# Reading a minibinder interface on a secreted protein

The surface this binder covers is built mostly from loops and strands, with hydrophobic patches lying among charged side chains. It belongs to a secreted protein, and the sequence shown may be just one domain.

Target sequence: MKKMLVASTMLFSVLIFGQEKSGAKQFWENLQKQCGKSFEGEVKEGAANDTFRDKKLVMHVRNCDENTIRIPFFVGDDKSRTWVLTYKNDRIQLKHDHRHEDGSEDKVTQYGGTTSNSGSSTLQFFPADQQTCDLIPNASANVWWITLDETSFTYNLRRIGSDRLFTVKFDITKVVPTPSAPWGWKG

The binder is a helical miniprotein of 94 residues.

Starting design: GDEEVREELDDLIFPTIPDVLRDFGREAEKIFGSPEEARAAFEAAEKLLLSDALLRGERPEVSPEERRLVEELAEKTGNPRLARILRLLLALSR

Backbone model:
């Protein structure tokens, strides 16, 4: 009786603390565990165009702090792209940072969106926000999503109302050599 | 018709609109002799690509000078994908 009561109390306490982590918080912590690592990817879905065709694709979880994760996405020698993820108020924002080779910002940069709910520990959706719609009218129906499990990270983009889909899948079980910094990196 | 042209355009630019814009700028700098003319050509191409008229299924308007600059950019670029994008944008303009 006493041993069962103590075990019940400890189990209840563990369950309460475990259930307090949202999908967004668990996703965030799981992504932070990949900090410092680089992974090779491949296009799994999407239009074949010259930007990605026959290019080595690498992501680098380069900078992680409590509320920001910055992930350069290298497309061959093109080092213009960084995914900027921000955690705030149980939501995650994805913005696309685009740089010129000299490190200055592109005019079309910092587009994306913020999750509308806590998502899940493995999946977060980013509908295009109003800033994105104003910047890139043809992107107004875009939804990005990121999946993260024990073996893979995927970056996905779909235009709602069309069958266009773009997916890059990265094998996170195989760490690869880290490319040099993305263009414009300061820290 | 216009729908088929818009579909081909979207196949060429999805999901790479920022890269296309960067390439417009680079090609304009190579093709046009003055920084002012290169900037004007880039801005004309950018206006067409980012026009919300295309989202509404309408034809974006361009001035005669803007059209001339985009036509010259399309004719002189050595990038076949970029040339095709510019030609489709011109075909969708008025």
């Amino acid at each position: 009786m006493k041993k069962m009561l103590v075990a019940s109390t400890m189990l209840f306490s563990v369950l309460i603390f475990g259930q307090e982590k949202s999908g967004a918080k668990q996703f965030w912590e799981n992504l932070q565990k990949q900090c410092g690592k680089s992974f090779e990817g491949e296009v799994k879905e999407g239009a074949a165009n010259d930007t990605f065709r026959d290019k080595k694709l690498v992501m680098h979880v380069r900078n992680c702090d409590e509320n920001t994760i910055r992930i350069p996405f290298f497309v061959g020698d093109d080092k213009s792209r960084t995914w900027v993820l921000t955690y705030k108020n149980d939501r995650i924002q994805l913005k696309h940072d685009h740089r010129h080779e000299d490190g200055s910002e592109d005019k079309v940069t910092q587009y994306g969106g913020t999750t509308s709910n806590s998502g899940s520990s493995t999946l977060q959706f980013f509908p295009a926000d109003q800033q994105t719609c104003d910047l890139i009218p043809n992107a107004s129906a875009n939804v990005w999503w990121i999946t993260l499990d024990e073996t893979s990270f995927t970056y996905n983009l779909r235009r709602i109302g069309s069958d266009r889909l773009f997916t890059v899948k990265f094998d996170i079980t195989k760490v690869v050599p880290t490319p040099s910094a993305p263009w414009g990196w300061k820290g | 018709g216009d729908e088929e042209v818009r579909e081909e355009l979207d196949d060429l630019i999805f999901p790479t609109i920022p890269d296309v814009l960067r390439d417009f700028g680079r090609e304009a700098e190579k093709i046009f002799g003055s920084p002012e003319e290169a900037r004007a050509a880039f801005e004309a191409a950018e206006k067409l690509l980012l026009s919300d008229a295309l989202l509404r299924g309408e034809r974006p308007e361009v001035s005669p000078e803007e059209r001339r600059l985009v036509e010259e950019l399309a004719e002189k670029t050595g990038n076949p994908r970029l040339a095709r994008i510019l030609r489709l944008l011109l075909a969708l303009s008025r």

All structures and outcomes here come from computed models of the complex, not from measurement. Each trial mutates the best design so far and is compared with it, and mutations are carried forward only when the variant comes out ahead.

## Trial 1: D10W

Binder D10, in helix 1, forms salt bridges with target R159 and R164. Tryptophan here is predicted to weaken binding. The variant cannot be placed reliably, so its contacts are unknown, but losing a negative charge beside these arginines is a likely cost.

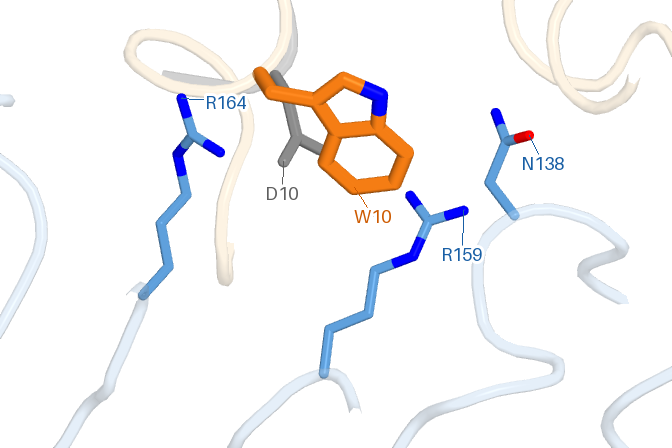
D10W near target R159 and R164, with the old side chain gray, the new one orange and target residues blue. Here and below, any dashes link polar atoms that lie close in one sampled model; the text goes by what most predictions agree on, which may be fewer bonds.

## Trial 2: E46K

In helix 3, binder E46 lies against target K107 and pairs with its charge. Predicted affinity falls with lysine. No dependable model emerges, though the reversal probably turns an attraction into a repulsion.

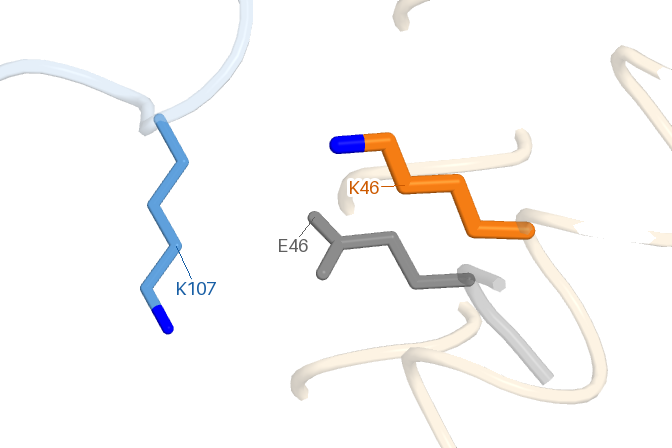
E46K beside target K107.

## Trial 3: F14E + R81L

Binder F14, in the loop after helix 1, nestles among target L157, R164, L165 and F166. The binder's R81, in helix 6, touches target N49 and hydrogen-bonds to T51. The pair comes out far behind in the prediction, with no settled placement. A carboxylate would suit the largely hydrophobic patch poorly, but either mutation could contribute.

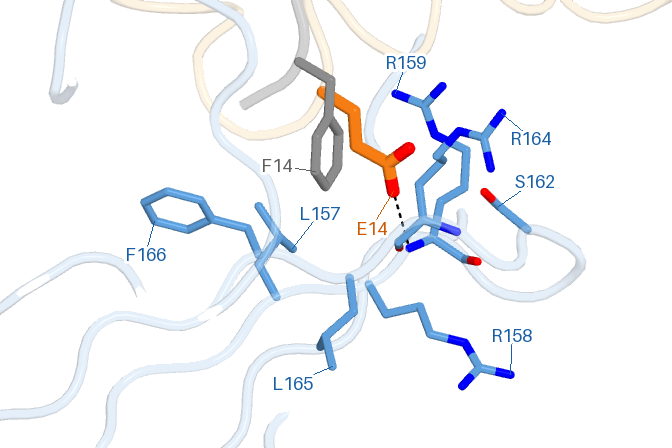
F14E among target L157, R164, L165 and F166.

## Trial 4: D10F + D11K

Binder D10 and D11 both form salt bridges with target R164, and D10 also reaches R159. Replacing them is computed to be unfavorable. The new geometry is uncertain, but removing both acids and adding a positive charge plausibly spoils the match to these arginines.

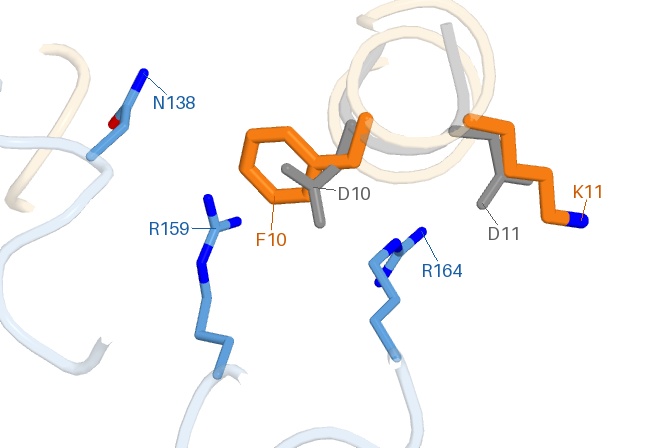
D10F + D11K laid onto the earlier pose, near target R159 and R164.

## Trial 5: P18W + L49S

Binder P18, in helix 2, rests against target H98, V108 and Y111, while binder L49, in helix 3, makes a backbone hydrogen bond to target N138. Predicted affinity falls sharply, and the complex is poorly defined. Tryptophan may be too large for the proline's space, and serine may support helix 3 less well than leucine.

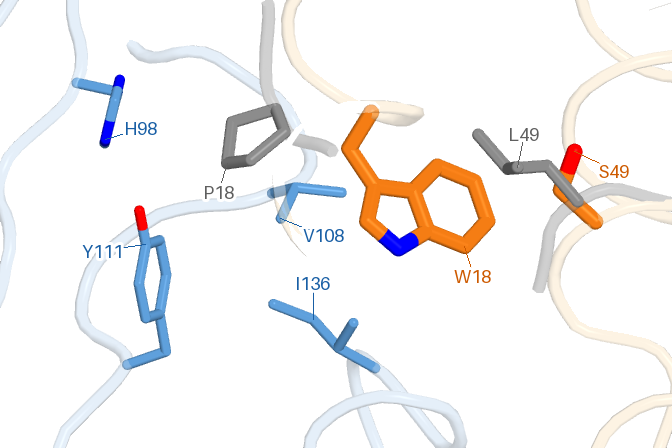
P18W + L49S laid onto the earlier pose, with target H98, V108, Y111 and I136.

## Trial 6: D52S

Binder D52, in helix 4, leans on target P137. Serine comes out behind in the prediction, without a trustworthy placement. A shorter side chain may cover the proline ring less well, though the contacts offer no firm explanation.

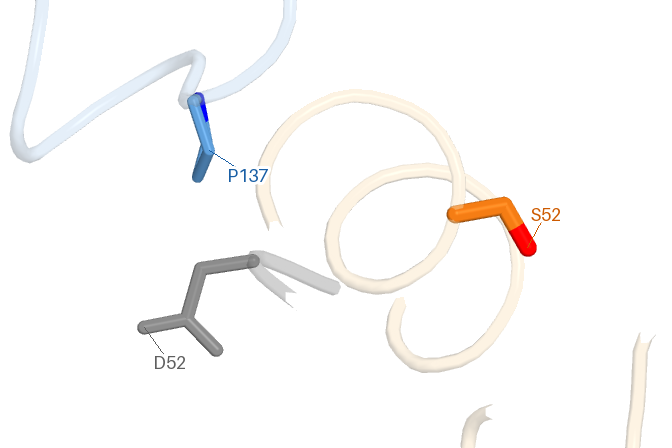
D52S laid onto the earlier pose, beside target P137.

## Trial 7: I17L + R22K

In helix 2, binder I17 touches target I136. Binder R22 forms a salt bridge with target D78 and a hydrogen bond with S80, close to the target's R81. The mutations are predicted to weaken binding greatly, and the new contacts are unresolved. Both preserve chemical class, so isoleucine's branching or arginine's hydrogen-bonding geometry may matter.

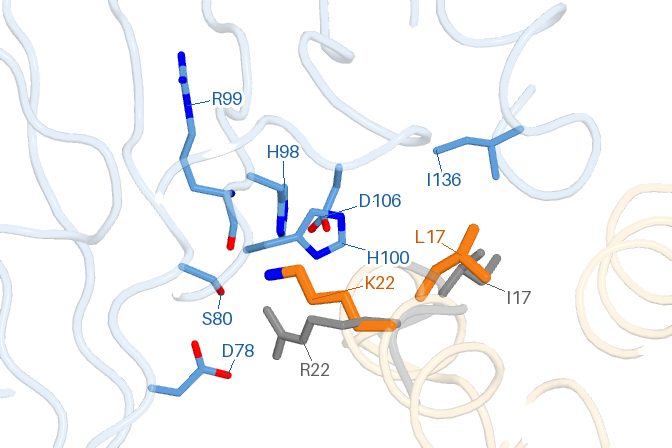
I17L + R22K laid onto the earlier pose, with target D78, S80 and I136.

## Trial 8: I17N + E46W

Binder I17 makes a hydrophobic contact with target I136, and binder E46 an ionic one with target K107. This combination is computed to be strongly unfavorable. There is no reliable structure to inspect, but each mutation removes matching chemistry: asparagine is polar, and tryptophan is uncharged.

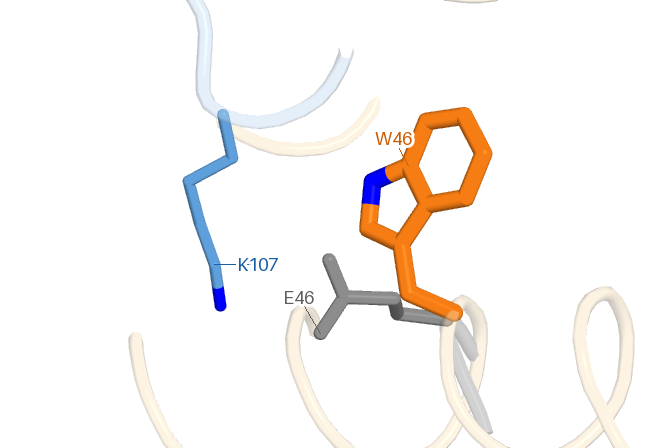
E46W laid onto the earlier pose, beside target K107.

## Trial 9: F14Y + D52A

Binder F14 occupies the patch around target L157 and F166, and binder D52 meets target P137. Predicted affinity drops steeply, leaving the binder's position in doubt. Tyrosine's hydroxyl may be costly to bury, and alanine may offer P137 too little surface.

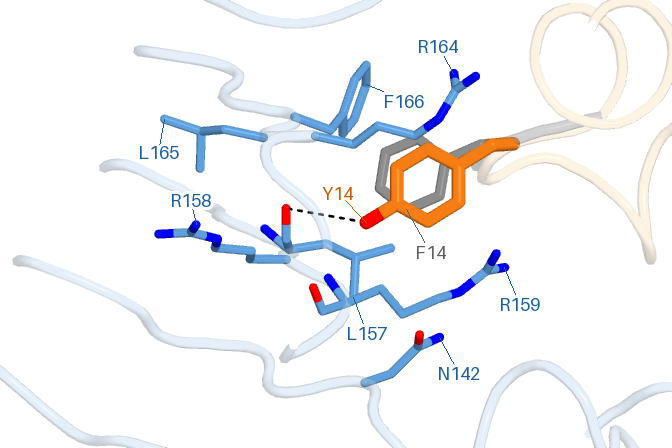
F14Y among target L157, R159, L165 and F166.

## Trial 10: P15H + R22Y

Binder P15, a loop residue, lies against target F166, while binder R22 engages target D78 and S80. The variant comes out far behind in the prediction and has no clear binding mode. Histidine could loosen the loop, and tyrosine cannot keep the salt bridge, but these effects are not separated.

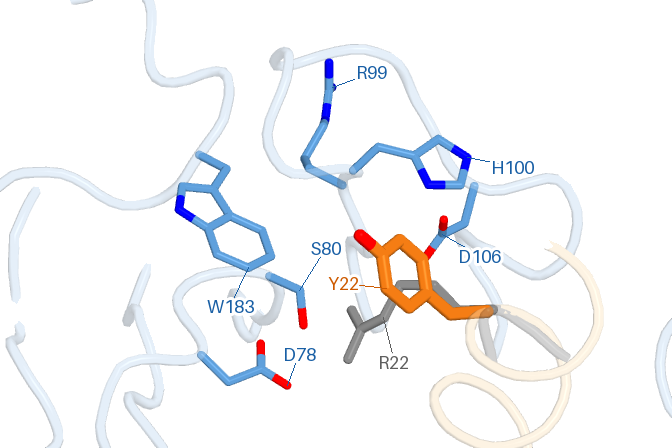
R22Y laid onto the earlier pose, near target D78, S80 and D106.

## Trial 11: F42E

Binder F42, in helix 3, only grazes target K107. Glutamate is predicted to strengthen binding greatly. E42 forms a salt bridge with K107, so the likely gain is a complementary charge where an aromatic ring contributed little. F42E is carried forward, and this variant replaces the start as the best design so far.

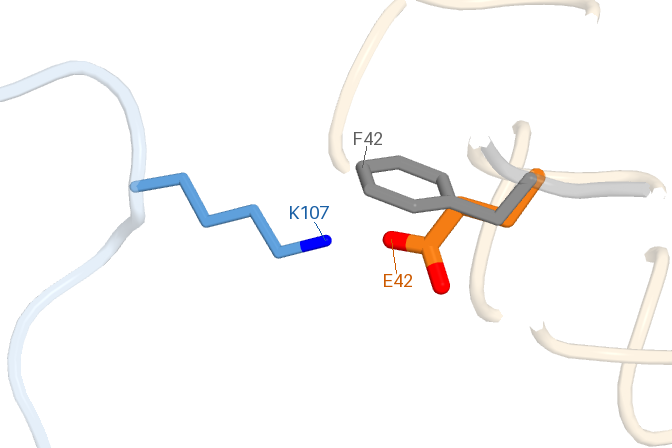
F42E beside target K107.

## Trial 12: F14Y + L50Y

Binder F14 now also touches target R159 and makes a backbone hydrogen bond to target N49. Binder L50, in helix 3, sits against target I136. The tyrosines are computed to be strongly unfavorable. Their contacts cannot be assigned, but both add bulk and polarity at hydrophobic sites. As in trial 9, F14Y has a companion, so its own cost is unknown.

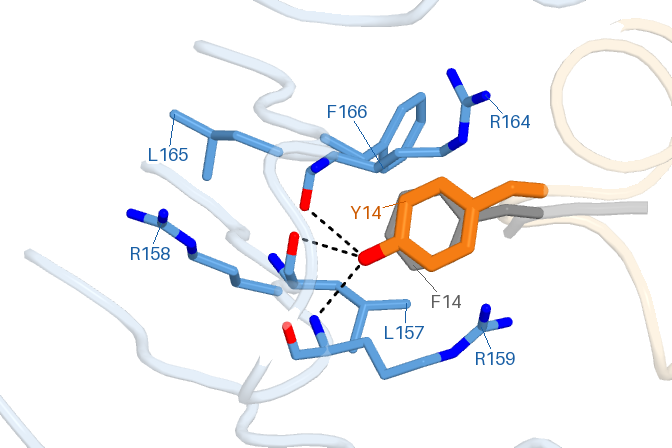
F14Y with target L157, R159, R164 and F166.

## Trial 13: E46I

Binder E46 now shares target K107 with E42, each forming a salt bridge. With isoleucine, predicted affinity falls sharply, and no convincing arrangement appears. E42 apparently cannot stand in for E46, although isoleucine's β-branching may also disfavor the helix.

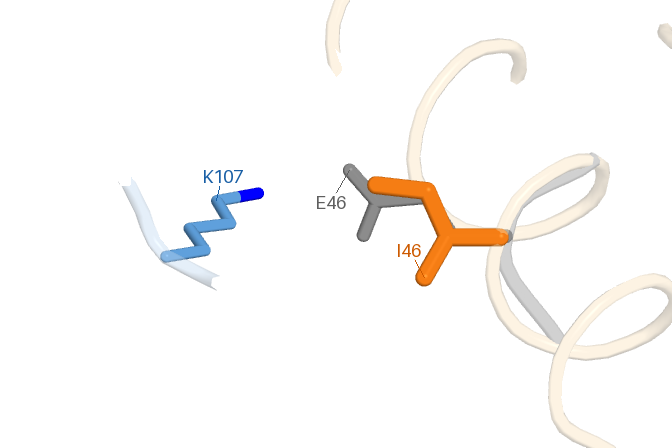
E46I laid onto the earlier pose, beside target K107.

## Trial 14: F14L + D19W

Binder F14 covers the patch around target L157. Binder D19, in helix 2, pairs with the target's R81 while lying near the like-charged target D78. These mutations are predicted to weaken binding greatly. The model is too uncertain to read, but leucine may underfill the patch, and tryptophan gives up the salt bridge.

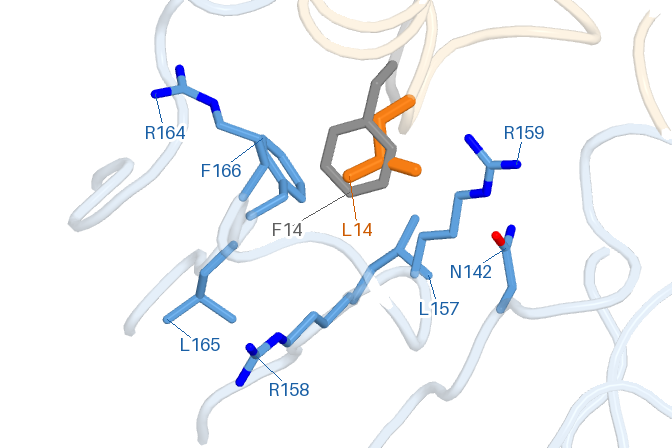
F14L among target L157, R164, L165 and F166.

## Trial 15: L21A + D52P

Binder L21, in helix 2, contacts target V108, and binder D52 contacts target P137. The pair comes out ahead in the prediction, and both join F42E in the best design so far.

A21 only brushes V108, while P52 keeps the contact with P137. Elsewhere, binder R22 gains a salt bridge with target D106, binder P18 leaves target H98, and binder L49 loses its hydrogen bond to target N138. A smaller side chain may let helix 2 settle differently, and proline may present a rigid, nonpolar face to P137. This trial cannot divide the credit.

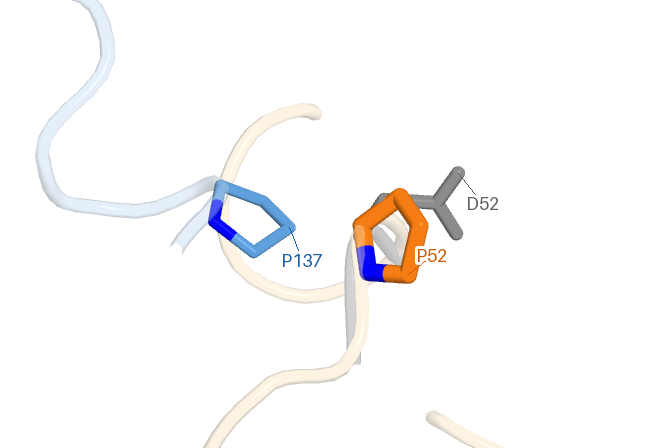
D52P beside target P137.

## Trial 16: D10Y + E43W

Binder D10 pairs with target R159 and lies along R164, whereas binder E43, in helix 3, scarcely reaches target K107. Predicted affinity falls a long way. The binder adopts a different pose, in which neither aromatic residue holds a steady target contact. Losing the D10 charge may contribute, consistent with trials 1 and 4.

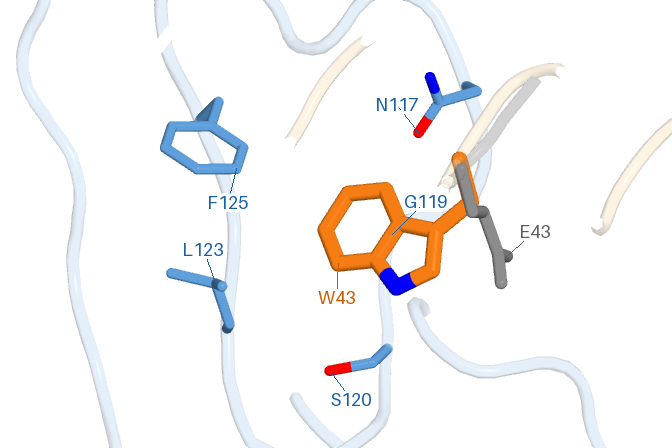
E43W with the old binder laid onto the new pose, near target N117, L123 and F125.

## Trial 17: L50V

Binder L50 rests on target I136. Valine is computed to be unfavorable. V50 merely skims target L135 and P137, and although binder L55 gains contact with P137, the shorter side chain seems unable to reach I136.

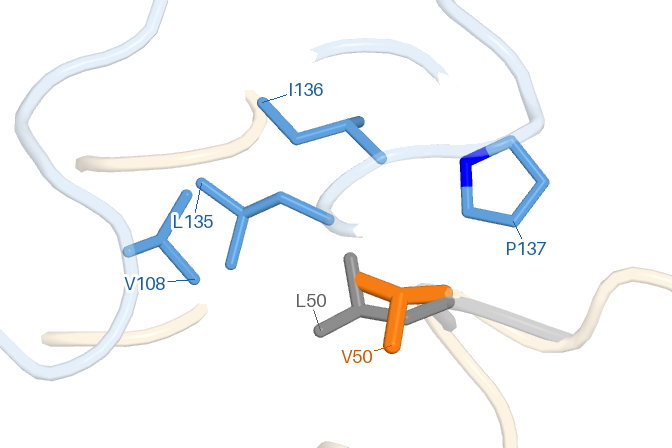
L50V near target L135, I136 and P137.

## Trial 18: P52L

Binder P52 sits against target P137. Leucine comes out behind in the prediction. L52 still touches P137, and binder L55 joins it, so the contacts alone do not explain the result. Proline's constraint on the backbone may be what helps here.

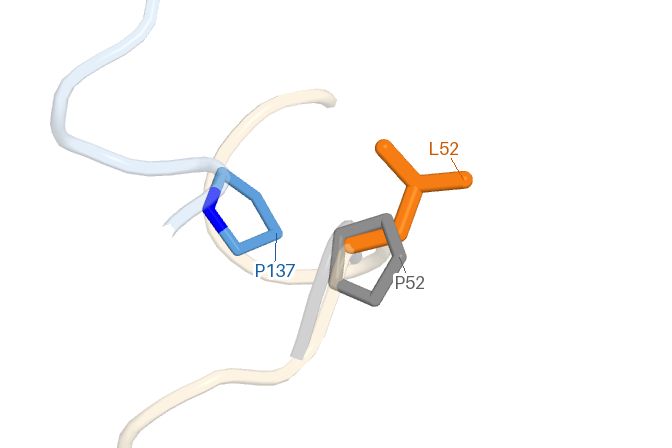
P52L beside target P137.

## The best design: L21A + F42E + D52P

The variant from trial 15 is the best overall. It comes out far ahead of the start in the prediction, with a confidently modelled interface.

Final sequence: GDEEVREELDDLIFPTIPDVARDFGREAEKIFGSPEEARAAEEAAEKLLLSPALLRGERPEVSPEERRLVEELAEKTGNPRLARILRLLLALSR

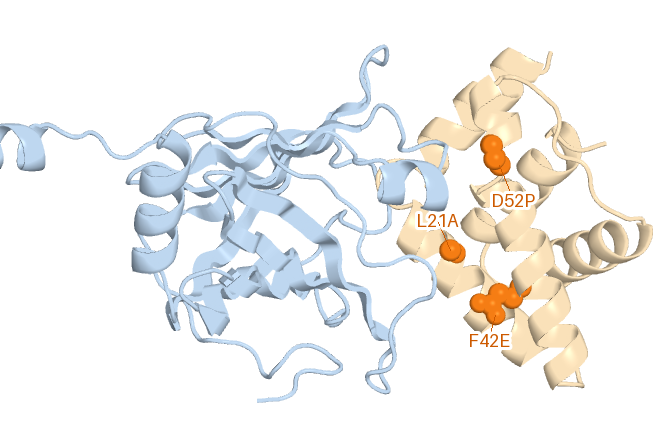
The final complex, with the target pale blue, the binder pale orange and side chains that differ from the start as orange spheres.

## What this target wants from a binder

The predictions favor closely fitted hydrophobic side chains: binder F14 and P15 around target F166, I17 and L50 against target I136, and P18 against target V108 and Y111. Leucine outranks valine at binder position 50, while the evidence for the others comes only from paired mutations. Opposite target P137, the preferred residue is proline at position 52, accompanied by alanine at 21.

They also favor complementary charges: binder D10 and D11 facing the target's R159 and R164, D19 facing target R81, and R22 reaching target D78 and D106. Near target K107, glutamate at binder position 42 gives the clearest predicted gain. E46 is worth keeping too, since every variant replacing it falls behind, even though its salt bridge is absent from the final model.

The predictions argue against swapping these acids for hydrophobic or positive residues, and against adding bulk or polarity at the hydrophobic contacts. Even conservative substitutions deserve caution, because shape and reach appear to matter alongside chemical class.